Mutating an antibody Fv against 5,10-methylenetetrahydrofolate reductase

The surface our antibody covered, on 5,10-methylenetetrahydrofolate reductase from Chelatococcus, took in the N-terminal tail, the neighboring strands and a short helix carrying acidic side chains.

Target sequence: MPRKITIYHRSGATAELYTIDAREAVVGHPGEWSFQPFPAEKKQELAPEAKAGDEAAAGDKPRFVAVHRGKGSYSVMDGDKEVVEKLTKEEAEKKAAELNAAG

Starting Fv: VH: QVQLQQSGAELVKPGASVKLSCTPSGFTIATAEIQWVKQRPEQGLEWIGRIYALPGVIKYDPKFQGKATITADTSSNTAYLQLSSLTSEDTAVYYCASDLSKAGSDEYEDYWGQGTTVTVSS VL: DIEMTQSPSSLGVSVGEKVTMSCKSSQNLFYEEENEDLLAWYQQKPGQSPKLLIYWASTRDSGVPDRFTGTGSGTDFTLTISSVKAEDLAVYYCQQHNSRVYTFGAGTKLELK

Co-folded model of the target and the binder:
């Protein structure tokens, strides 16, 4: 079994999922779930919505993601591979967006 | 003190549906993953699917797509497995299981319910 | 889908003997992000629920005796019981977590003879 990580809802709620499932949840629900806490002014009430099957549409996820490495340093990840490193947060997020747009 | 309490045995007719329950004590389903596992008489374990009640993510083994429906109700702290269009092949023990490890832990806390026997007979 | 193949399907052994059983996956179970092989071993005694023995291919769960040893990596894994006890009568299952569908092997039944 993989380790669990914490993901954050825009409402301020948290969840703990196996890492592979957390990545799917964040990638599949951009702007709603994140690997980092949301700014406090954007909180929304979390509703429980556990329903029948969200079958994997495995090919629809954003490919490139900015990940914090500590001390304000960020990397751009392609799944489990680090494609760009030692960026500021703004640089990493912009680079990930550019790479996702290129296709 | 941590337990997964499952509902009682079911005797059902072919073509019917049945809904099995799994109720944790000592933790909430909102903080855990709940898995469902099937075991036919004298057969191996088959993974059916799992649910995270939060963030509401569900996955099934393709073999059980359309047969099994996994849900959770955080207000009653209960996960459910519904089986539809029952046949003799659905006669089995059904387990729920959960890992209560915390984020970042290197140790797992694996818990299994006692199982629910479903018997489909004409 | 990752297929899990266990062998043998059953084993007869005497108390005190060494037992080795195999689990093979159709795909590599190494998860680079965590640097671990996502393979677990479960024990199921007659009339009981399964119990976790080993995770990450080789890490014993809490309270599991040291006579149980998991080895292997990638696609080939082994559970060894160094000196079998009567209480070890069970079916042993491997399970992978390297995909979102957590596939079990068919099991290896351990019988005392």
């Amino acid at each position: 079994m993989p380790r669990k990580i914490t993901i954050y809802h825009r409402s301020g709620a948290t969840a703990e999922l196996y890492t592979i499932d957390a990545r799917e949840a964040v990638v599949g629900h951009p702007g709603e779930w994140s690997f980092q806490p949301f700014p406090a002014e954007k909180k929304q009430e979390l509703a429980p919505e556990a329903k029948a099957g969200d079958e994997a549409a495995a090919g629809d996820k954003p490919r490139f993601v900015a990940v914090h490495r500590g001390k304000g340093s960020y990397s751009v990840m392609d799944g489990d591979k680090e494609v760009v490193e030692k960026l500021t947060k703004e640089e990493a997020e912009k680079k990930a967006a550019e790479l996702n747009a290129a296709g | 003190q941590v337990q997964l309490q499952q509902s009682g045995a079911e005797l059902v007719k072919p073509g019917a549906s049945v809904k099995l329950s799994c109720t944790p004590s000592g933790f909430t389903i909102a903080t855990a993953e709940i898995q469902w596992v099937k075991q036919r008489p004298e057969q191996g374990l088959e993974w059916i699917g799992r649910i995270y009640a939060l963030p509401g993510v569900i996955k099934y083994d393709p073999k059980f797509q359309g047969k099994a429906t996994i849900t959770a109700d955080t207000s009653s702290n209960t996960a459910y497995l519904q089986l539809s269009s029952l046949t003799s092949e659905d006669t089995a023990v059904y387990y729920c299981a959960s890992d209560l490890s915390k984020a970042g832990s290197d140790e797992y806390e694996d818990y299994w319910g006692q199982g629910t026997t479903v018997t489909v007979s004409s | 889908d990752i297929e899990m193949t266990q062998s043998p399907s059953s084993l007869g052994v005497s108390v005190g003997e060494k037992v080795t059983m195999s689990c093979k996956s159709s795909q590599n179970l190494f998860y680079e992000e965590e640097n671990e092989d996502l393979l677990a071993w479960y024990q199921q005694k007659p009339g009981q629920s399964p119990k976790l023995l080993i995770y990450w291919a080789s890490t014993r769960d809490s309270g599991v005796p040291d006579r149980f040893t998991g080895t292997g990596s990638g696609t080939d894994f082994t559970l060894t019981i160094s000196s079998v006890k009567a209480e070890d009568l069970a079916v042993y299952y491997c399970q992978q977590h390297n995909s979102r569908v957590y596939t079990f092997g068919a099991g290896t039944k351990l019988e005392l003879k």

Every structure and binding effect here came from computation, not measurement. Numbering is sequential along each chain; H: and L: mark the antibody's heavy and light chains, and unprefixed residues are the target's. Each mutant was compared with the parent sequence, the best design up to then.

We began with S to K at position H:101, whose backbone hydrogen-bonded to K4, and E to L at position L:36, which salt-bridged R3. Checked in silico, this looked like a downgrade. No reliable pose emerged. Adding positive charge and removing an acid probably suited this basic tail poorly.

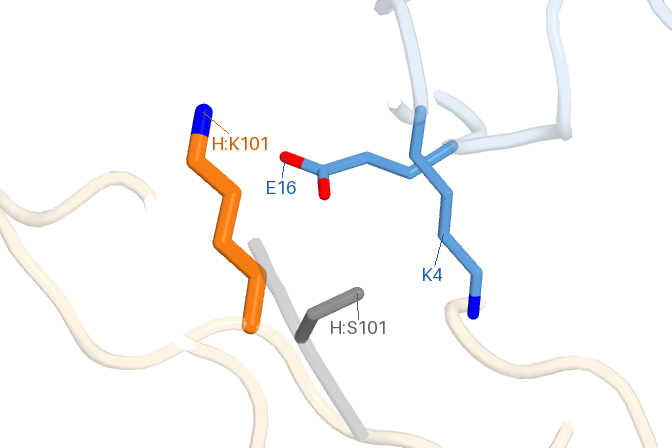
S to K at position H:101 near K4 and E16, with the old side chain gray, the new orange and target residues blue. Here and below, any dashes link polar atoms that lie close in one sampled model; only those that persist from model to model count as bonds in the text.

Next came L to F at position H:54, which rested on W33, and H to V at position L:97, which touched M1. The predicted verdict was improved binding, making this the parent sequence. In a shifted pose, H:F54 covered A13, A15 and W33, and L:V97 touched M1 and P2. Broader nonpolar contact plausibly helped.

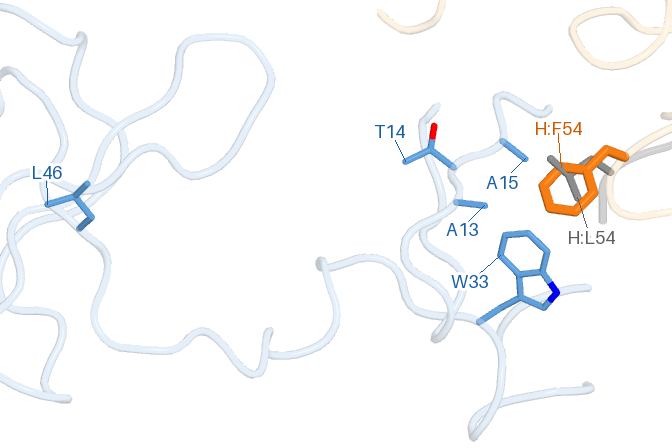
L to F at position H:54 near A13, A15 and W33.

We then tried E to R at position H:33, against Y18, and Y to F at position H:108, against M1. Predicted affinity held level, and the parent sequence stayed. Both kept their partners and H:F108 added P2, suggesting that neither the acid nor the hydroxyl was essential.

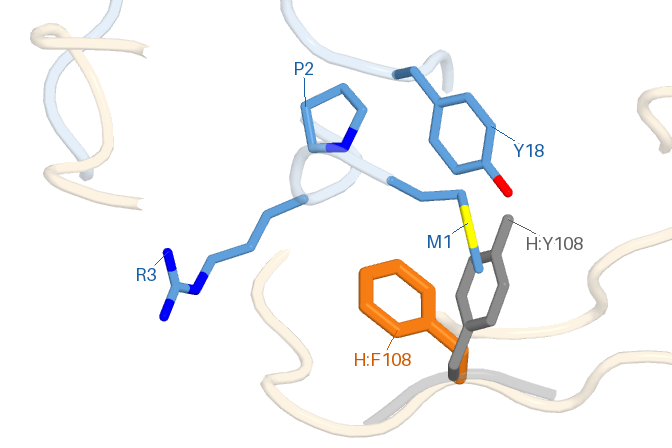
Y to F at position H:108 near M1, P2 and R3.

Another mutant paired S to I at position H:101, backbone-bonded to K4, with E to Q at position L:33, salt-bridged to R23. In silico, it looked like a step down. H:I101 kept its bond, but the pose moved and H:D99 lost its backbone bond to K4. L:Q33 held R23 without the charge pairing. Either loss could have mattered.

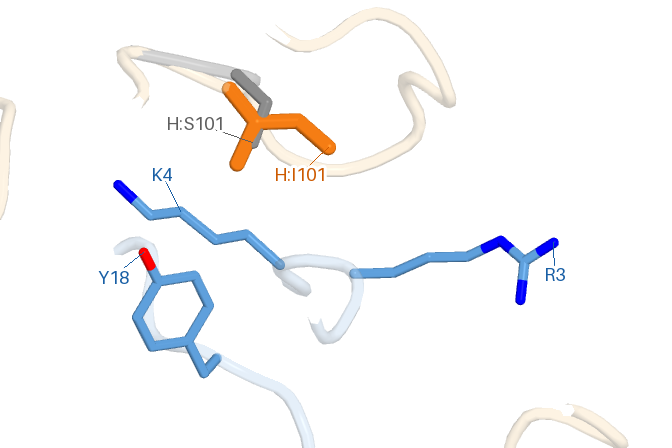
S to I at position H:101 near R3, K4 and Y18.

We tested S to I at position L:99, which grazed I20, and Y to Q at position L:102, which lay against M1. The computed verdict was unchanged binding, so neither was kept. Neither new residue made steady contact; gains by the heavy chain at H9 and A25 may have offset the losses.

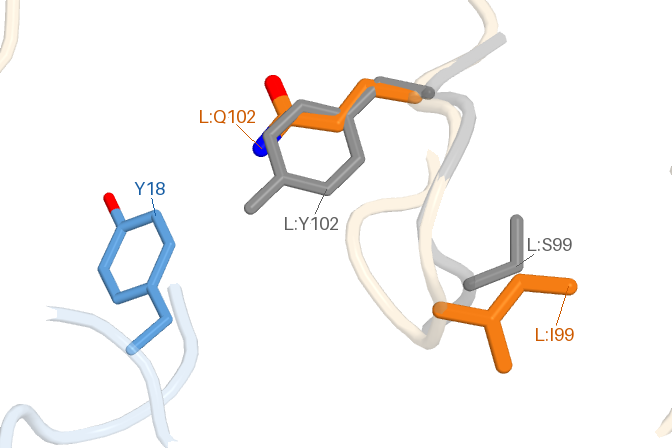
Y to Q at position L:102 and S to I at position L:99, with Y18.

Then came D to S at position H:99, which bonded to K4 and Y18, and V to L at position L:97, against M1 and P2. Modelled affinity fell below the parent sequence's. L:L97 kept its partners. H:S99 held K4 and touched M1 but released Y18, while H:S101 and H:A103 lost contacts with K4, suggesting a loosened loop.

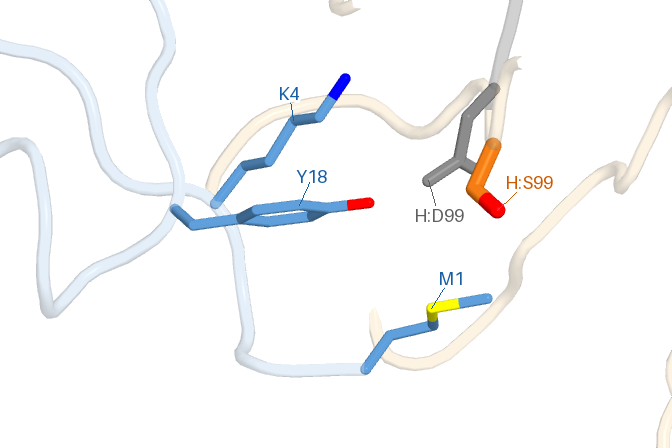
D to S at position H:99 near M1, K4 and Y18.

We combined V to K at position H:57, which brushed L17, D21 and A25, with S to G at position L:99, beside I20. Computationally, it looked like a wash and was set aside. H:K57 salt-bridged E24 and L:G99 made no steady contact. Exposed salt bridges often gain little, since water competes for them.

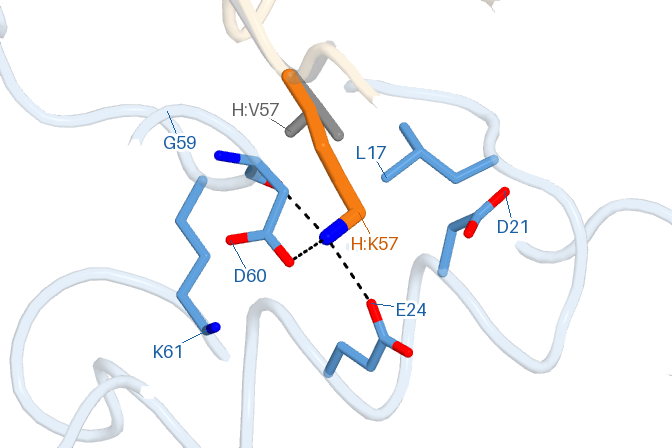
V to K at position H:57 near L17, D21 and E24.

Next were Y to E at position H:52, D to E at position H:99 and S to V at position L:99. The tyrosine had covered L17 and bonded to D21 and the Y18 backbone, the aspartate had held K4 and Y18, and the serine had skimmed I20. The predicted verdict was greatly reduced binding. No credible pose formed, perhaps because an acid replaced a ring beside the acidic D21.

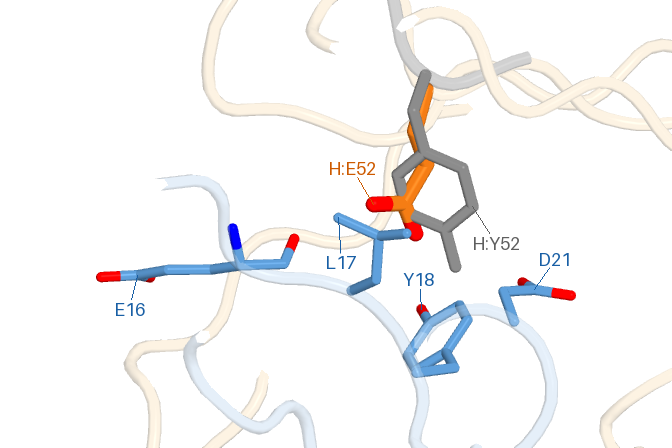
Y to E at position H:52, overlaid on the parent pose near L17, Y18 and D21.

We tried K to Y at position H:102, barely reaching K4 and E16; L to Y at position L:38, against P2; and Y to K at position L:102, against M1. Predicted affinity dropped sharply. H:Y102 stayed peripheral, L:Y38 touched M1 and P2, and L:K102 only grazed Y18. Crowding or a charge in nonpolar surroundings might be responsible, but the contacts did not settle it.

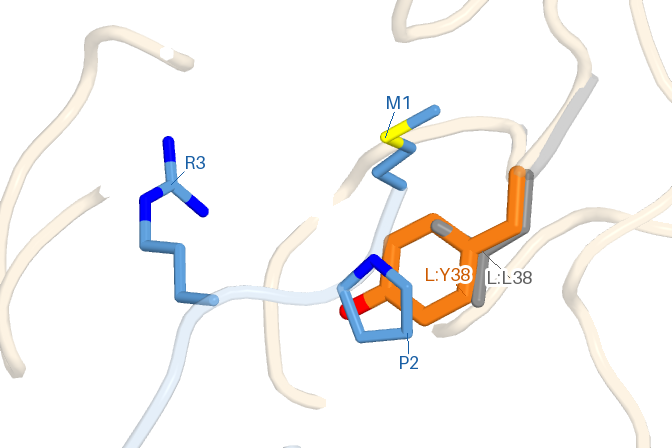
L to Y at position L:38 near M1, P2 and R3.

Then we made D to E at position H:99, which held K4 and Y18; Y to R at position H:108, against M1; and S to D at position L:99, near I20. In silico, this looked like a tie, and the parent sequence stood. In a shifted pose, H:E99 salt-bridged K4, perhaps compensating for releasing Y18. H:R108 kept M1 and bonded to the P2 backbone, while L:D99 stayed marginal.

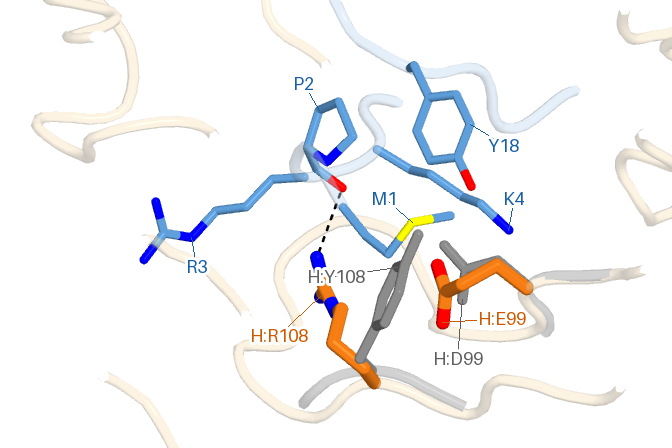
D to E at position H:99 and Y to R at position H:108 near M1, P2, K4 and Y18.

Another mutant carried L to V at position H:100, which grazed K4; D to S at position H:106, salt-bridged to R3; and L to P at position L:38, against P2. The modelled verdict was much weaker binding. No dependable pose was found. Losing an acid at R3 could explain that, as could proline distorting the light-chain loop.

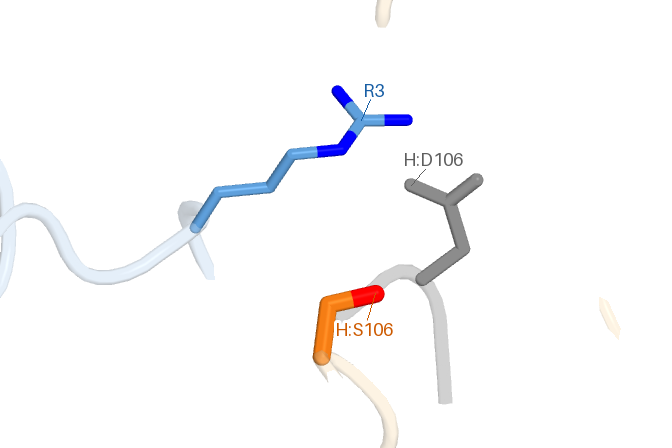
D to S at position H:106, overlaid on the parent pose near R3.

We paired Y to R at position H:52, which engaged L17, Y18 and D21, with W to A at position L:56, which lay against R3 and bonded to the M1 backbone. Computed affinity fell far below the parent sequence's. The complex had no convincing pose. Both charges had now fared badly at H:52, hinting that the ring mattered, though never in isolation.

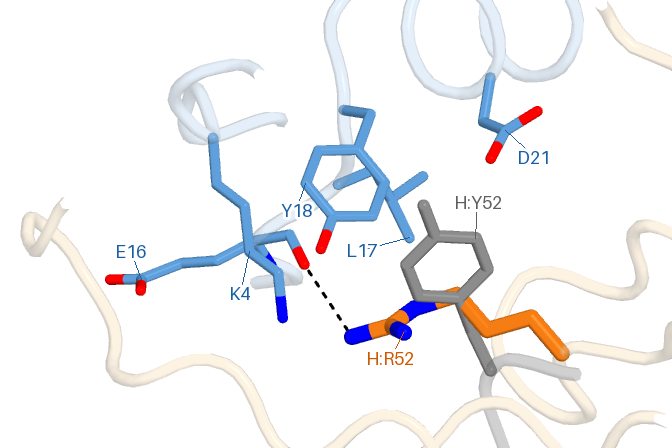
Y to R at position H:52 near L17, Y18 and D21.

Next came G to L at position H:56, which had no steady contact, and Y to F at position L:102, against M1. Checked in silico, this looked like an upgrade and became the parent sequence. H:L56 still lacked a steady partner, while L:F102 settled against P2 and Y18, plausibly a better fit without the hydroxyl. The pose shifted, with H:Y52 releasing D21 and the acidic H:E33 ending up close to it.

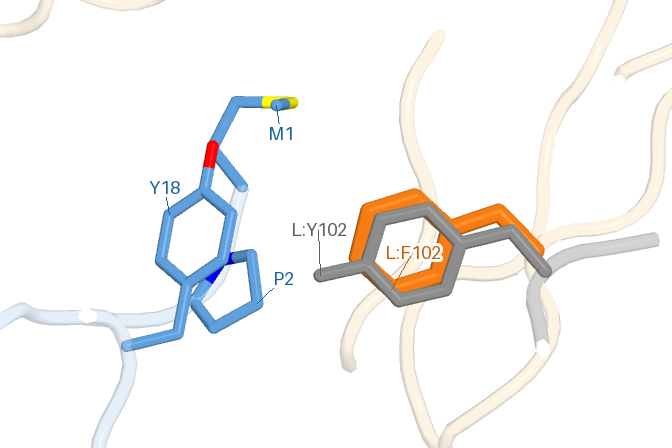
Y to F at position L:102 near M1, P2 and Y18.

We then made E to Y at position H:33, against Y18 and near D21; D to I at position H:110, without steady contact; and R to K at position L:100, against I20. The predicted verdict was stronger binding, and all three were carried forward. H:Y33 nestled against K4, L17 and Y18, bonding to D21 and the Y18 backbone. L:K100 added a salt bridge to E24, and H:I110 brushed M1. Replacing repulsion with a hydrogen bond probably helped, though the credit could be shared.

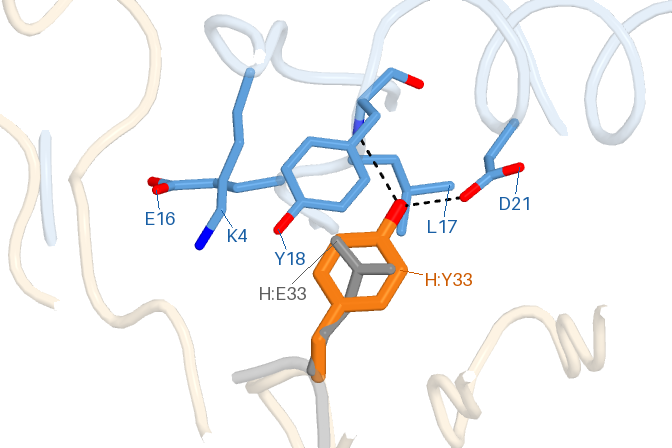
E to Y at position H:33 near K4, L17, Y18 and D21.

We tested F to L at position H:54, against H9 and W33; K to G at position H:59, salt-bridged to E24; and E to D at position L:34, which gripped R3 by backbone and side chain. Predicted affinity was retained, and the parent sequence stayed. H:L54 only brushed A15 and W33, and both salt bridges vanished. In the shifted pose L:K100 paired with D21, perhaps compensating. Evidently H:F54 was not indispensable.

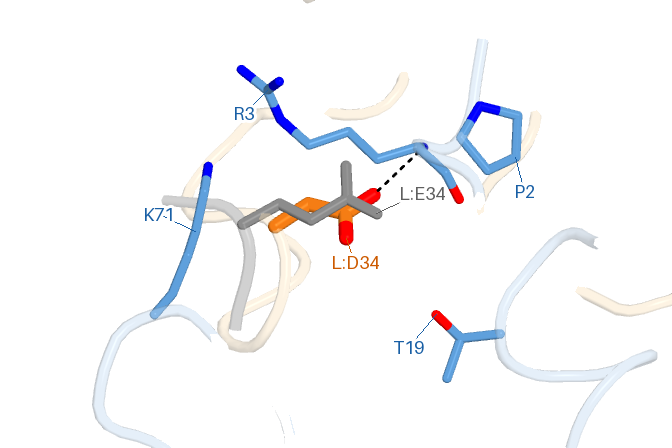
E to D at position L:34 near P2, R3 and T19.

Then came W to F at position L:56, against R3 and H68, and S to R at position L:99, skimming I20. The calculation suggested a wash, so neither was adopted. L:F56 lost H68 but kept R3, so a smaller ring apparently sufficed. L:R99 remained peripheral.

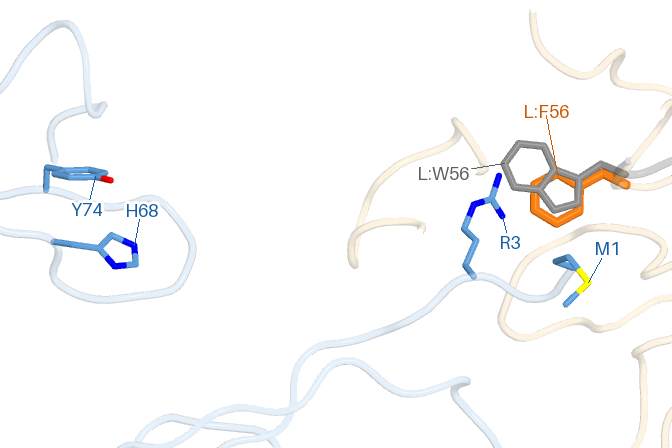
W to F at position L:56 near R3 and H68.

We also tried E to D at position L:34, which gripped R3, with V to T at position L:97, against M1 and P2. The computed verdict was no real change, and the parent sequence stood. L:D34 lost the salt bridge but kept the backbone bonds and gained a bond to T19, probably a fair trade. L:T97, shaped like valine, kept its partners.

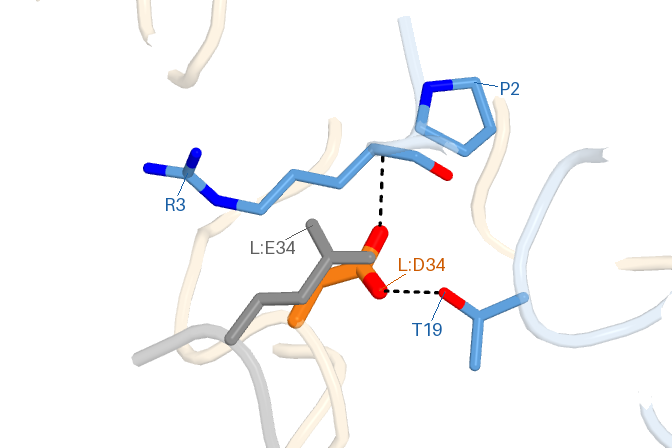
E to D at position L:34 near P2, R3 and T19.

The best design overall was the mutant that introduced H:Y33. It also carried H:F54, H:L56, H:I110, L:V97, L:K100 and L:F102, and was predicted to bind far better than the start, with a confidently modelled interface.

Final Fv: VH: QVQLQQSGAELVKPGASVKLSCTPSGFTIATAYIQWVKQRPEQGLEWIGRIYAFPLVIKYDPKFQGKATITADTSSNTAYLQLSSLTSEDTAVYYCASDLSKAGSDEYEIYWGQGTTVTVSS VL: DIEMTQSPSSLGVSVGEKVTMSCKSSQNLFYEEENEDLLAWYQQKPGQSPKLLIYWASTRDSGVPDRFTGTGSGTDFTLTISSVKAEDLAVYYCQQVNSKVFTFGAGTKLELK

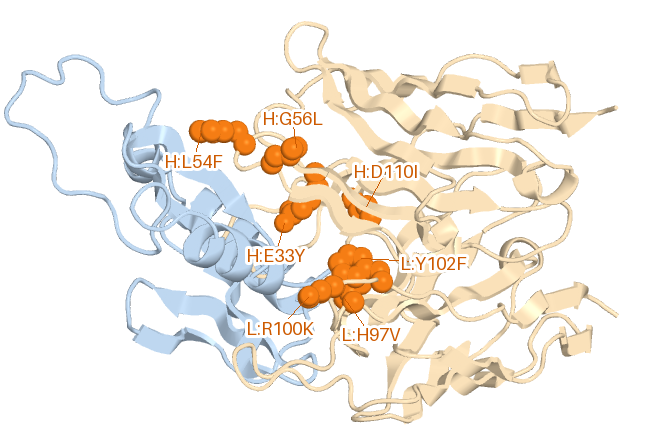
The final complex, with the target pale blue, the antibody pale orange and side chains that differ from the start as orange spheres.

So what did this target want? At the tail, the predictions favored acids at H:99, H:106, L:34 and L:36 around R3 and K4, with backbone bonds from the loop containing H:S101, H:A103 and H:G104. Over M1 and P2 they favored leucine at L:38, a compact branched residue at L:97 and phenylalanine at L:102, with a ring at L:56 against R3. Around L17 and Y18 they favored tyrosines at H:33 and H:52, with nonpolar H:F54 and H:P55 toward W33. H:R50 and L:K100 answered the helix's D21 and E24, while L:99 tolerated varied side chains.

The predictions argued against charge at H:52, larger residues at H:101, lysine at L:102, tyrosine or proline at L:38, and stripping the acids from H:99, H:106 or L:36. Since mutations always came in groups, each of those warnings remains an inference.